# Shaping a nanobody for a lysine- and arginine-rich surface

How should a binder meet a surface that mixes positive charge with greasy patches? Lysine and arginine end in charged groups, but their long stems can also lie against nonpolar side chains. Our target, a DUF4177 domain-containing protein from Actinopolyspora righensis, offers both, along with phenylalanine, leucine and methionine.

Target sequence: MGFLSRTKESKIGSEAQQAYDNGQTRFAARLNFPMTHHGLSGEIPDWSKQIEAIERIGWRCEFFSVAQDFKGRPEAYLLFGRD

Starting nanobody: QVQLVESGGGPVEAGGSLRLSCAASGRINDDYSLAWFRQAPGKEREFLSVLFLEYDITSIADSVKGRFTMSRDPAKITVYLQMNGLKPEDTAVYYCAAGYGVDYYGPGDLSEYDDWGQGTQVTVSS

Predicted structure:
Amino acid sequence: MGFLSRTKESKIGSEAQQAYDNGQTRFAARLNFPMTHHGLSGEIPDWSKQIEAIERIGWRCEFFSVAQDFKGRPEAYLLFGRD
Amino acid sequence: QVQLVESGGGPVEAGGSLRLSCAASGRINDDYSLAWFRQAPGKEREFLSVLFLEYDITSIADSVKGRFTMSRDPAKITVYLQMNGLKPEDTAVYYCAAGYGVDYYGPGDLSEYDDWGQGTQVTVSS
Repeated sequence: MGFLSRTKESKIGSEAQQAYDNGQTRFAARLNFPMTHHGLSGEIPDWSKQIEAIERIGWRCEFFSVAQDFKGRPEAYLLFGRD
Repeated sequence: QVQLVESGGGPVEAGGSLRLSCAASGRINDDYSLAWFRQAPGKEREFLSVLFLEYDITSIADSVKGRFTMSRDPAKITVYLQMNGLKPEDTAVYYCAAGYGVDYYGPGDLSEYDDWGQGTQVTVSS
């Protein structure tokens, strides 16, 4: 299901932009794992799109970590910095 | 654990309208979604609609699109199902369900939902 992908990208992009404009030097994000097309390996387009939306503003991902939510599903935690 | 209490069911004439409510309480936050399902006698539970709390967006099943709408009370975790143009085939027990992040398998998959209400009966007469 792809209808949330654009919503997620738009919302996190707005949040990242506001943080940037407000002078924050760090931006932290949580990305849930989508049940989209994936094999044993490959791109996670949902994550790629959200990370690109954040970095396009001027943020740079400095740390990327994966954990499980309380249902045992993967999720990513990212810390972004800026120049 | 989320507690869910449905209300607003009852008898209604064909062509009529009814608004169902579901009050949610307990360990619930914006990572949860709230959904409406129904189960007619002898049939499987059917997905009707979902609200993603974090994004405040809804999705509604094609079978009821144009007749049913889902909404929420912005002041509390209460969701509604407005049902218009009711037909005898809408007769069912209507359930509210809550699930954490229900976009893993998809909002229509029953396994996404961890907590369910006891249901409210809607009976549509000819």

Residues are numbered sequentially along each chain, with no antibody numbering scheme. All structures and shifts in binding here are computed, and none has been measured. Each step modifies the running best, initially the starting nanobody, and is compared with it. Changed residues always belong to the binder.

## CDR3 and CDR2 against loop and helix

We begin with Tyr100 to His in CDR3, and predicted binding deteriorates. Tyrosine hydrogen-bonds to the target's Arg30 and lies along its Asp69, Phe70 and Lys71, with a backbone hydrogen bond to that lysine. Histidine keeps only Phe70 and adds a backbone bond to target Arg73. The smaller ring probably cannot span the same surface.

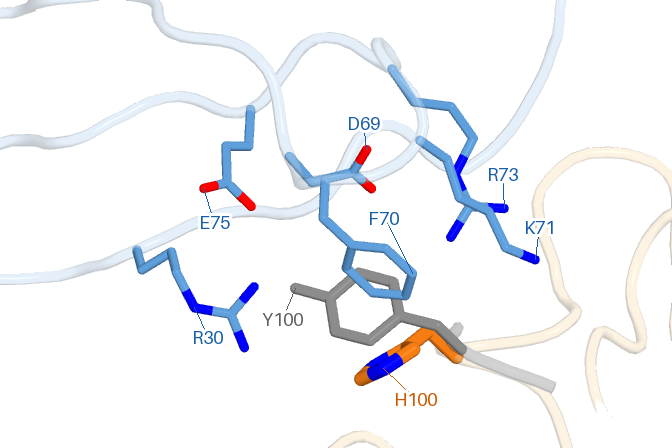
Tyr100 to His near Arg30, Asp69, Phe70 and Lys71, with the old side chain gray, the new one orange and target residues blue. The close-ups each come from a single predicted structure, whose polar contacts are dashed; the text goes by what most predictions agree on, which may be fewer bonds.

With Ile57 to Lys applied in CDR2, computed binding is reduced. Isoleucine rests on Thr7 in a target helix, while the lysine variant has no reliable placement. A charge may be unwelcome on this largely nonpolar stretch.

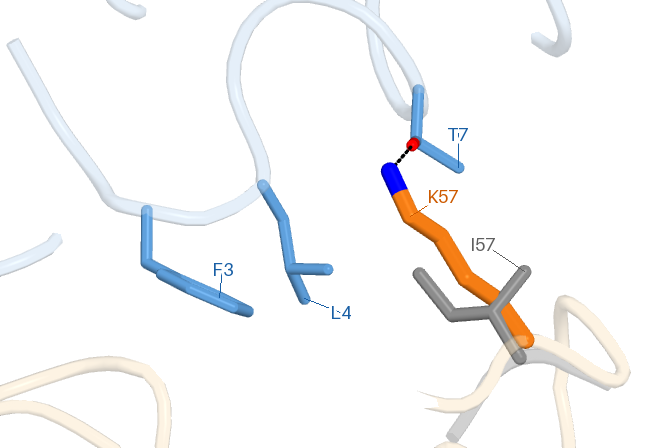
Ile57 to Lys beside target Phe3, Leu4 and Thr7.

## The middle of CDR3

Given Tyr104 to Gln and Tyr105 to Arg together, the binder is expected to bind less strongly. Tyr104 lies against the target's Phe33, Met35 and Arg73, and Tyr105 against its Met35. Glutamine meets target Thr36 instead, and arginine only grazes the methionine. The binder's Glu112 also loses its bonds to target Lys71 and Arg73. Neither change can be blamed alone.

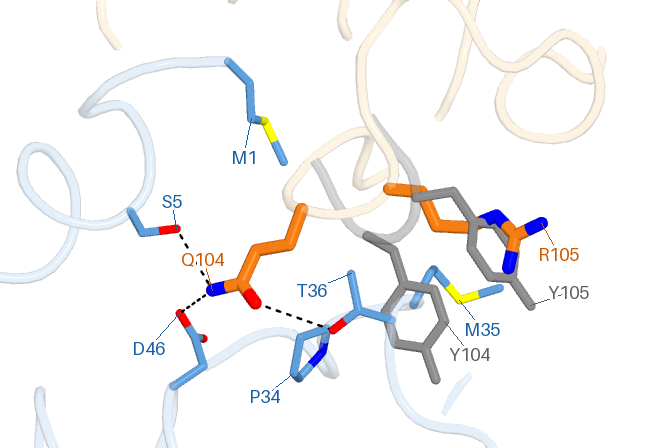
Tyr104 to Gln and Tyr105 to Arg near target Met35 and Thr36, with the old binder laid onto the new pose.

For the variant combining Tyr104 to Leu and Pro107 to Thr, the modelled interface binds far worse. Leucine replaces a well-contacted ring, and threonine replaces a proline with no steady target contact. The resulting pose is too uncertain to interpret.

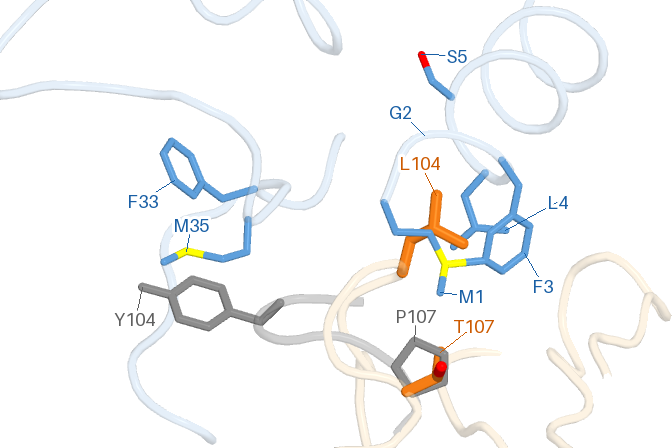
Tyr104 to Leu and Pro107 to Thr, laid onto the earlier pose near target Met1, Phe33 and Met35.

Tyr104 to Val alone makes a much looser predicted partner, again without a dependable pose. Valine is hydrophobic but short, and probably cannot cover the target's Phe33, Met35 and Arg73 as a broad ring does.

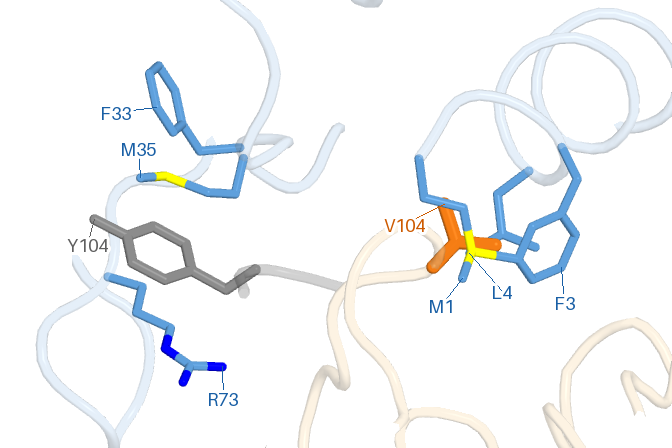
Tyr104 to Val, laid onto the earlier pose near target Phe33, Met35 and Arg73.

The binder bearing Pro107 to Ile is predicted to engage far less tightly than the running best, and cannot be placed with confidence. Contacts don't explain this, since the proline has no lasting ones. Its ring restricts the backbone, so it may hold CDR3 in shape.

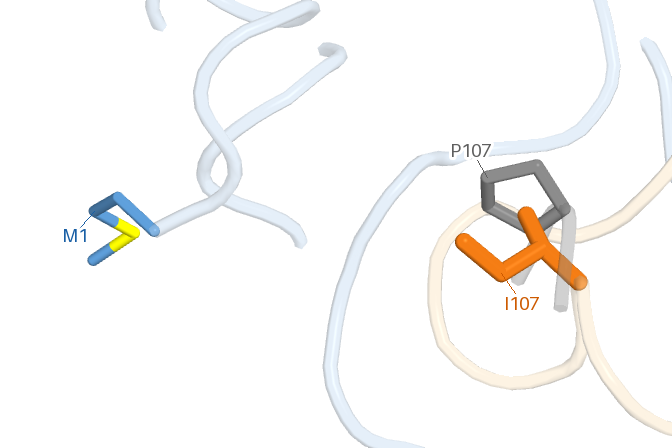
Pro107 to Ile beside target Met1.

## Charges facing Lys11 and Lys71

After Glu54 to Arg in CDR2, predicted binding improves. Glutamate makes a salt bridge and a backbone hydrogen bond with the target's Lys11, which arginine scarcely reaches. Elsewhere, binder Phe52 leaves target Phe3, while binder Asp103 gains a backbone-to-backbone hydrogen bond with target Met35. Local charge would suggest the opposite result, so the benefit may come from a shift in how the binder sits. Arg54 is carried forward.

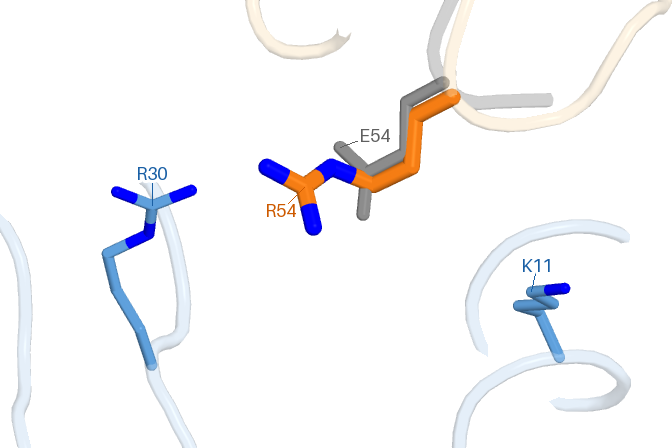
Glu54 to Arg near target Lys11 and Arg30.

With Asp114 to Gly in CDR3, binding is expected to weaken. Glycine has no side chain to continue the salt bridge with target Lys71, and the binder's Tyr100 also loses its backbone bond to that lysine. This charge pair may help anchor its neighbors.

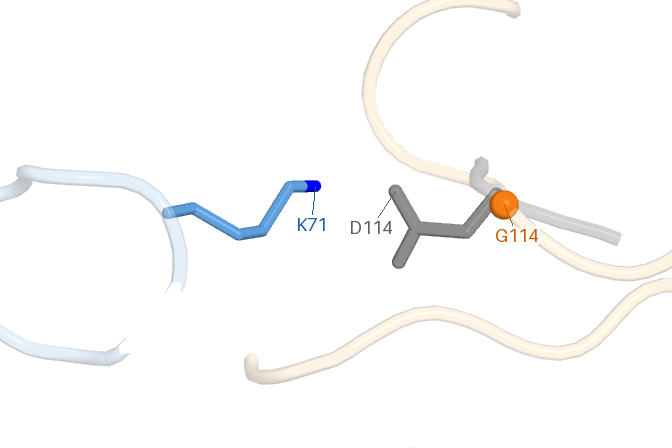
Asp114 to Gly beside target Lys71.

## Around Phe52 and the target's N-terminus

If Phe52 to Tyr and Tyr104 to Lys are made together, the binder is predicted to bind far less strongly. In the running best, Phe52 sits on the target's Met1 and Leu4, and Tyr104 on its Phe33, Arg73 and Pro74. No trustworthy pose emerges, and either the added hydroxyl or the ring's replacement by a charge could be responsible.

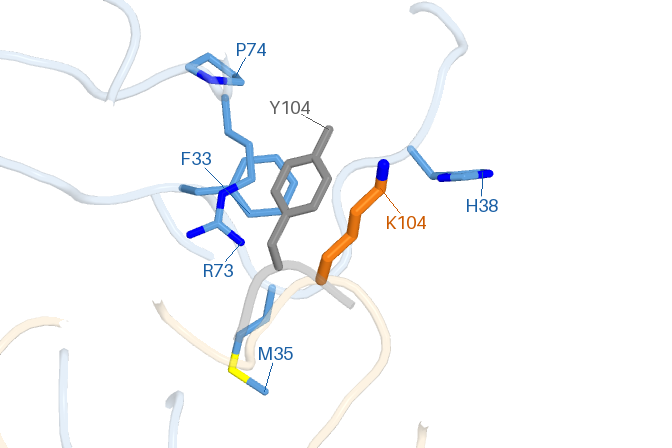
Tyr104 to Lys near target Phe33, Arg73 and Pro74.

For Phe52 to Arg with Glu112 to Asp, the computed interface binds far worse, and its geometry is uncertain. Arginine brings charge to the nonpolar Met1 and Leu4 of the target. Aspartate shortens the side chain that pairs with target Arg73. Both are plausible costs, and this step cannot separate them.

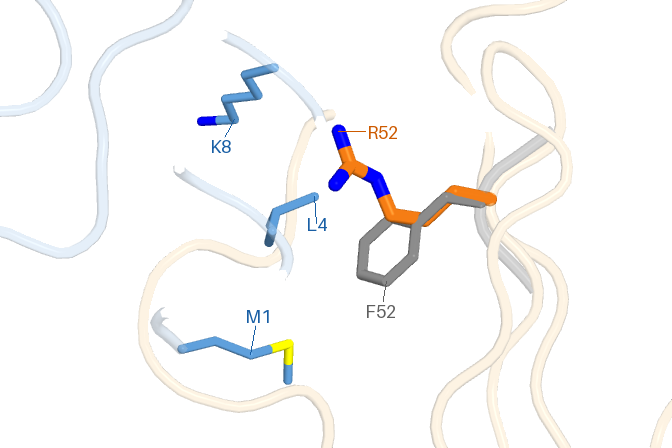
Phe52 to Arg, laid onto the earlier pose near target Met1, Leu4 and Lys8.

Arg54 to Asn with Ser59 to Tyr gives a looser modelled partner. Direct contacts hardly differ: position 54 still skims target Lys11, and position 59 still meets target Phe3. Binder Tyr105 gains contact with target Met35, but binder Asp103 loses its backbone bond to that residue, which may be the greater cost.

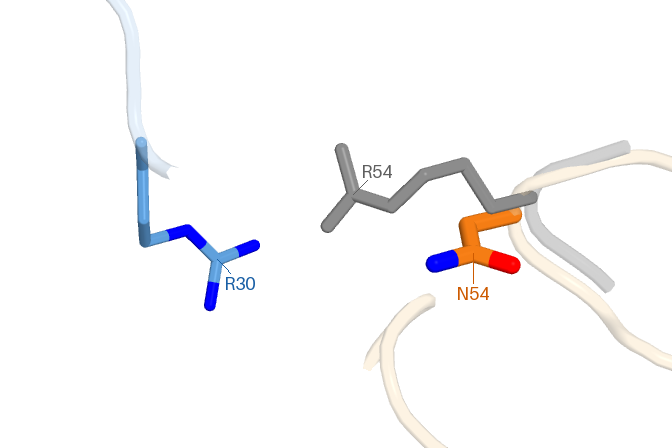
Arg54 to Asn near target Arg30.

## Beside the target's strands

The binder bearing Gly101 to Gln and Asp114 to Glu is predicted to engage more tightly than the running best. Glycine only brushes target Arg73. Glutamine makes a backbone hydrogen bond there, and both nestles against and hydrogen-bonds to target Asn32, a natural partner for an amide. The longer Glu114 keeps the salt bridge to target Lys71 and now lies against it, while binder Glu112 also pairs with that lysine. Both changes are kept, and their shares of the gain are unknown.

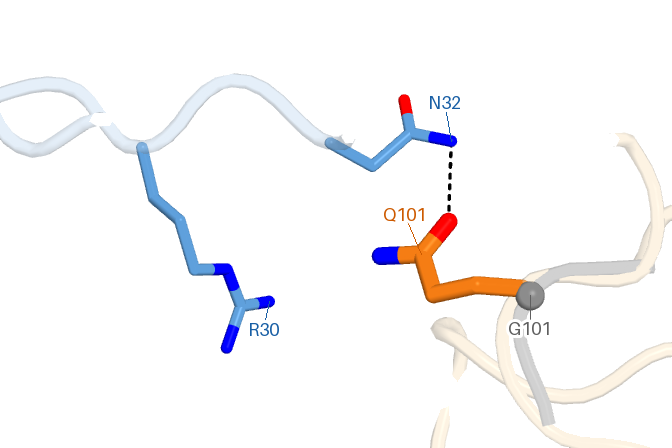
Gly101 to Gln near target Arg30 and Asn32.

After Arg54 to Glu, restoring the original residue, computed binding deteriorates. The salt bridge to target Lys11 returns, and binder Phe52 and Ser59 regain target Phe3. However, binder Tyr104 and Tyr105 lose the contacts they now have with target His38. Position 54 again seems to affect how CDR3 sits.

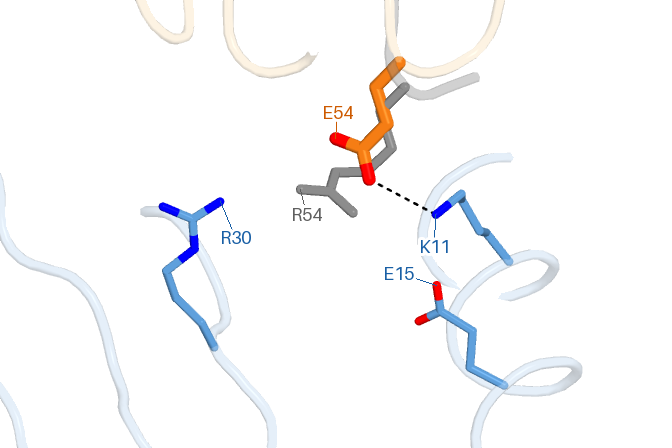
Arg54 to Glu near target Lys11, Glu15 and Arg30.

## The rings of CDR3

With Tyr100 to Trp and Tyr104 to Arg, predicted binding is sharply reduced and no convincing pose is found. Tryptophan may crowd the target's Asp69 to Lys71 stretch, while arginine removes the ring lying on its Phe33, His38 and Arg73. Either could account for the loss.

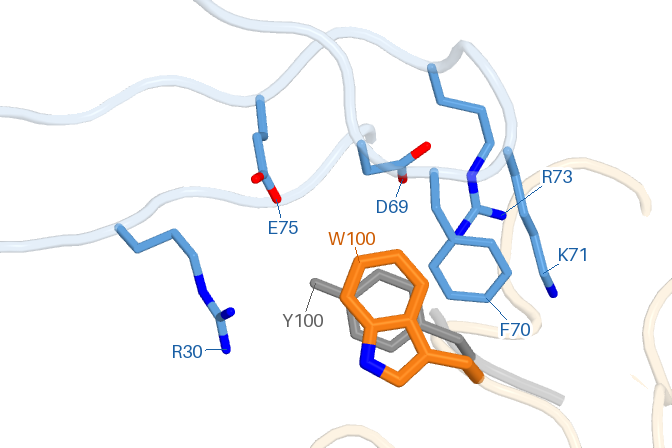
Tyr100 to Trp near target Asp69, Phe70 and Lys71.

Given Thr58 to Val and Pro107 to Gln, the binder is expected to bind far less strongly, and its position is unresolved. Thr58 has no stable target contact, whereas Pro107 now touches target Met1. The earlier isoleucine result makes losing the proline the likelier cause, though it is not isolated here.

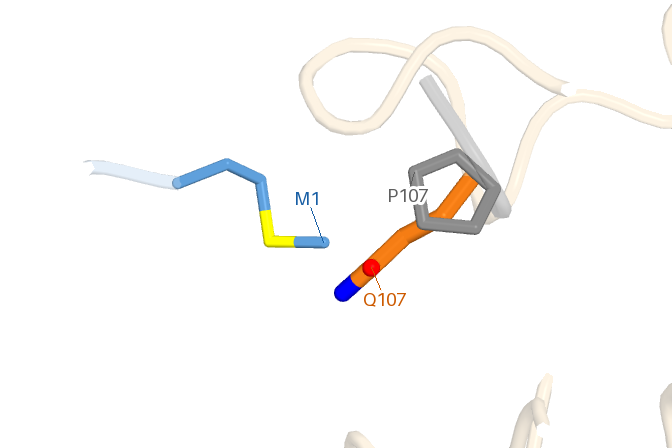
Pro107 to Gln, laid onto the earlier pose near target Met1.

For Tyr104 to Arg alone, the modelled interface binds far worse. The contacts with target Phe33 and His38 disappear, including the backbone hydrogen bond to His38. Arginine still touches target Arg73, but brings like charges together. Lost packing and repulsion probably both contribute.

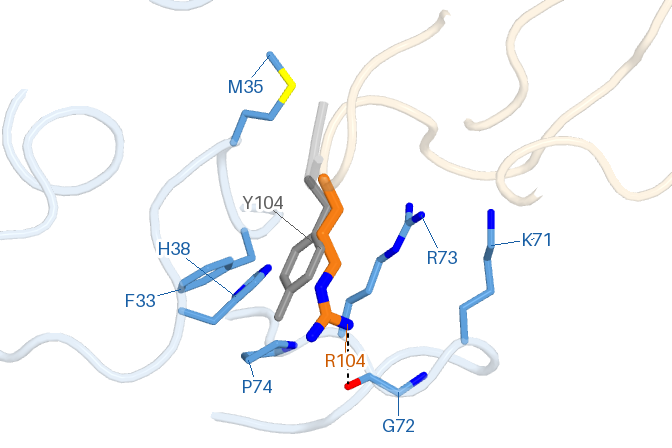
Tyr104 to Arg near target Phe33, His38 and Arg73.

Tyr100 to Phe with Tyr104 to Lys makes a much looser predicted partner, with no clear pose. Phenylalanine retains the ring that lies along target Asp69 to Lys71, while lysine replaces the ring beside target Arg73. Given the arginine result, lysine could explain the loss, leaving the value of Tyr100's hydroxyl unsettled.

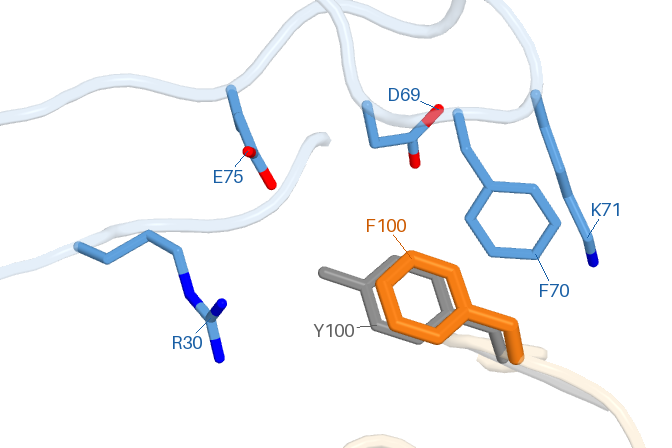
Tyr100 to Phe near target Arg30, Asp69, Phe70 and Lys71.

## What this target wants

The overall best carries Glu54 to Arg, Gly101 to Gln and Asp114 to Glu. It is predicted to bind far better than the start, with moderate confidence in the modelled interface.

Final nanobody: QVQLVESGGGPVEAGGSLRLSCAASGRINDDYSLAWFRQAPGKEREFLSVLFLRYDITSIADSVKGRFTMSRDPAKITVYLQMNGLKPEDTAVYYCAAGYQVDYYGPGDLSEYEDWGQGTQVTVSS

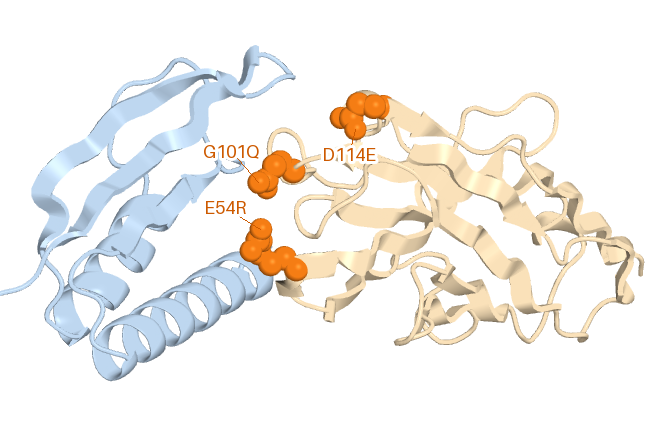
The final complex, with the target pale blue, the binder pale orange and side chains that differ from the start as orange spheres.

The predictions favor an interface centered on CDR3. They keep Tyr100 along the target's Asp69 to Lys71 and Tyr104 against its Phe33, His38 and Arg73, with Pro107 possibly shaping the loop. Gln101, tested only alongside Glu114, supplies an amide for target Asn32. Acidic binder residues meet the positive charges: Asp31 pairs with target Arg30, Asp103 with Lys8, Glu112 with Lys71 and Arg73, and Glu114 with Lys71.

In CDR2, the favored design lays the hydrophobic Phe52, Tyr55 and Ile57 on the target helix around Leu4 and Thr7. Arginine is preferred to glutamate at 54, even at the price of a salt bridge.

The predictions argue against small or positive side chains at 104, histidine at 100, lysine at 57, replacing Pro107 and removing the acid at 114.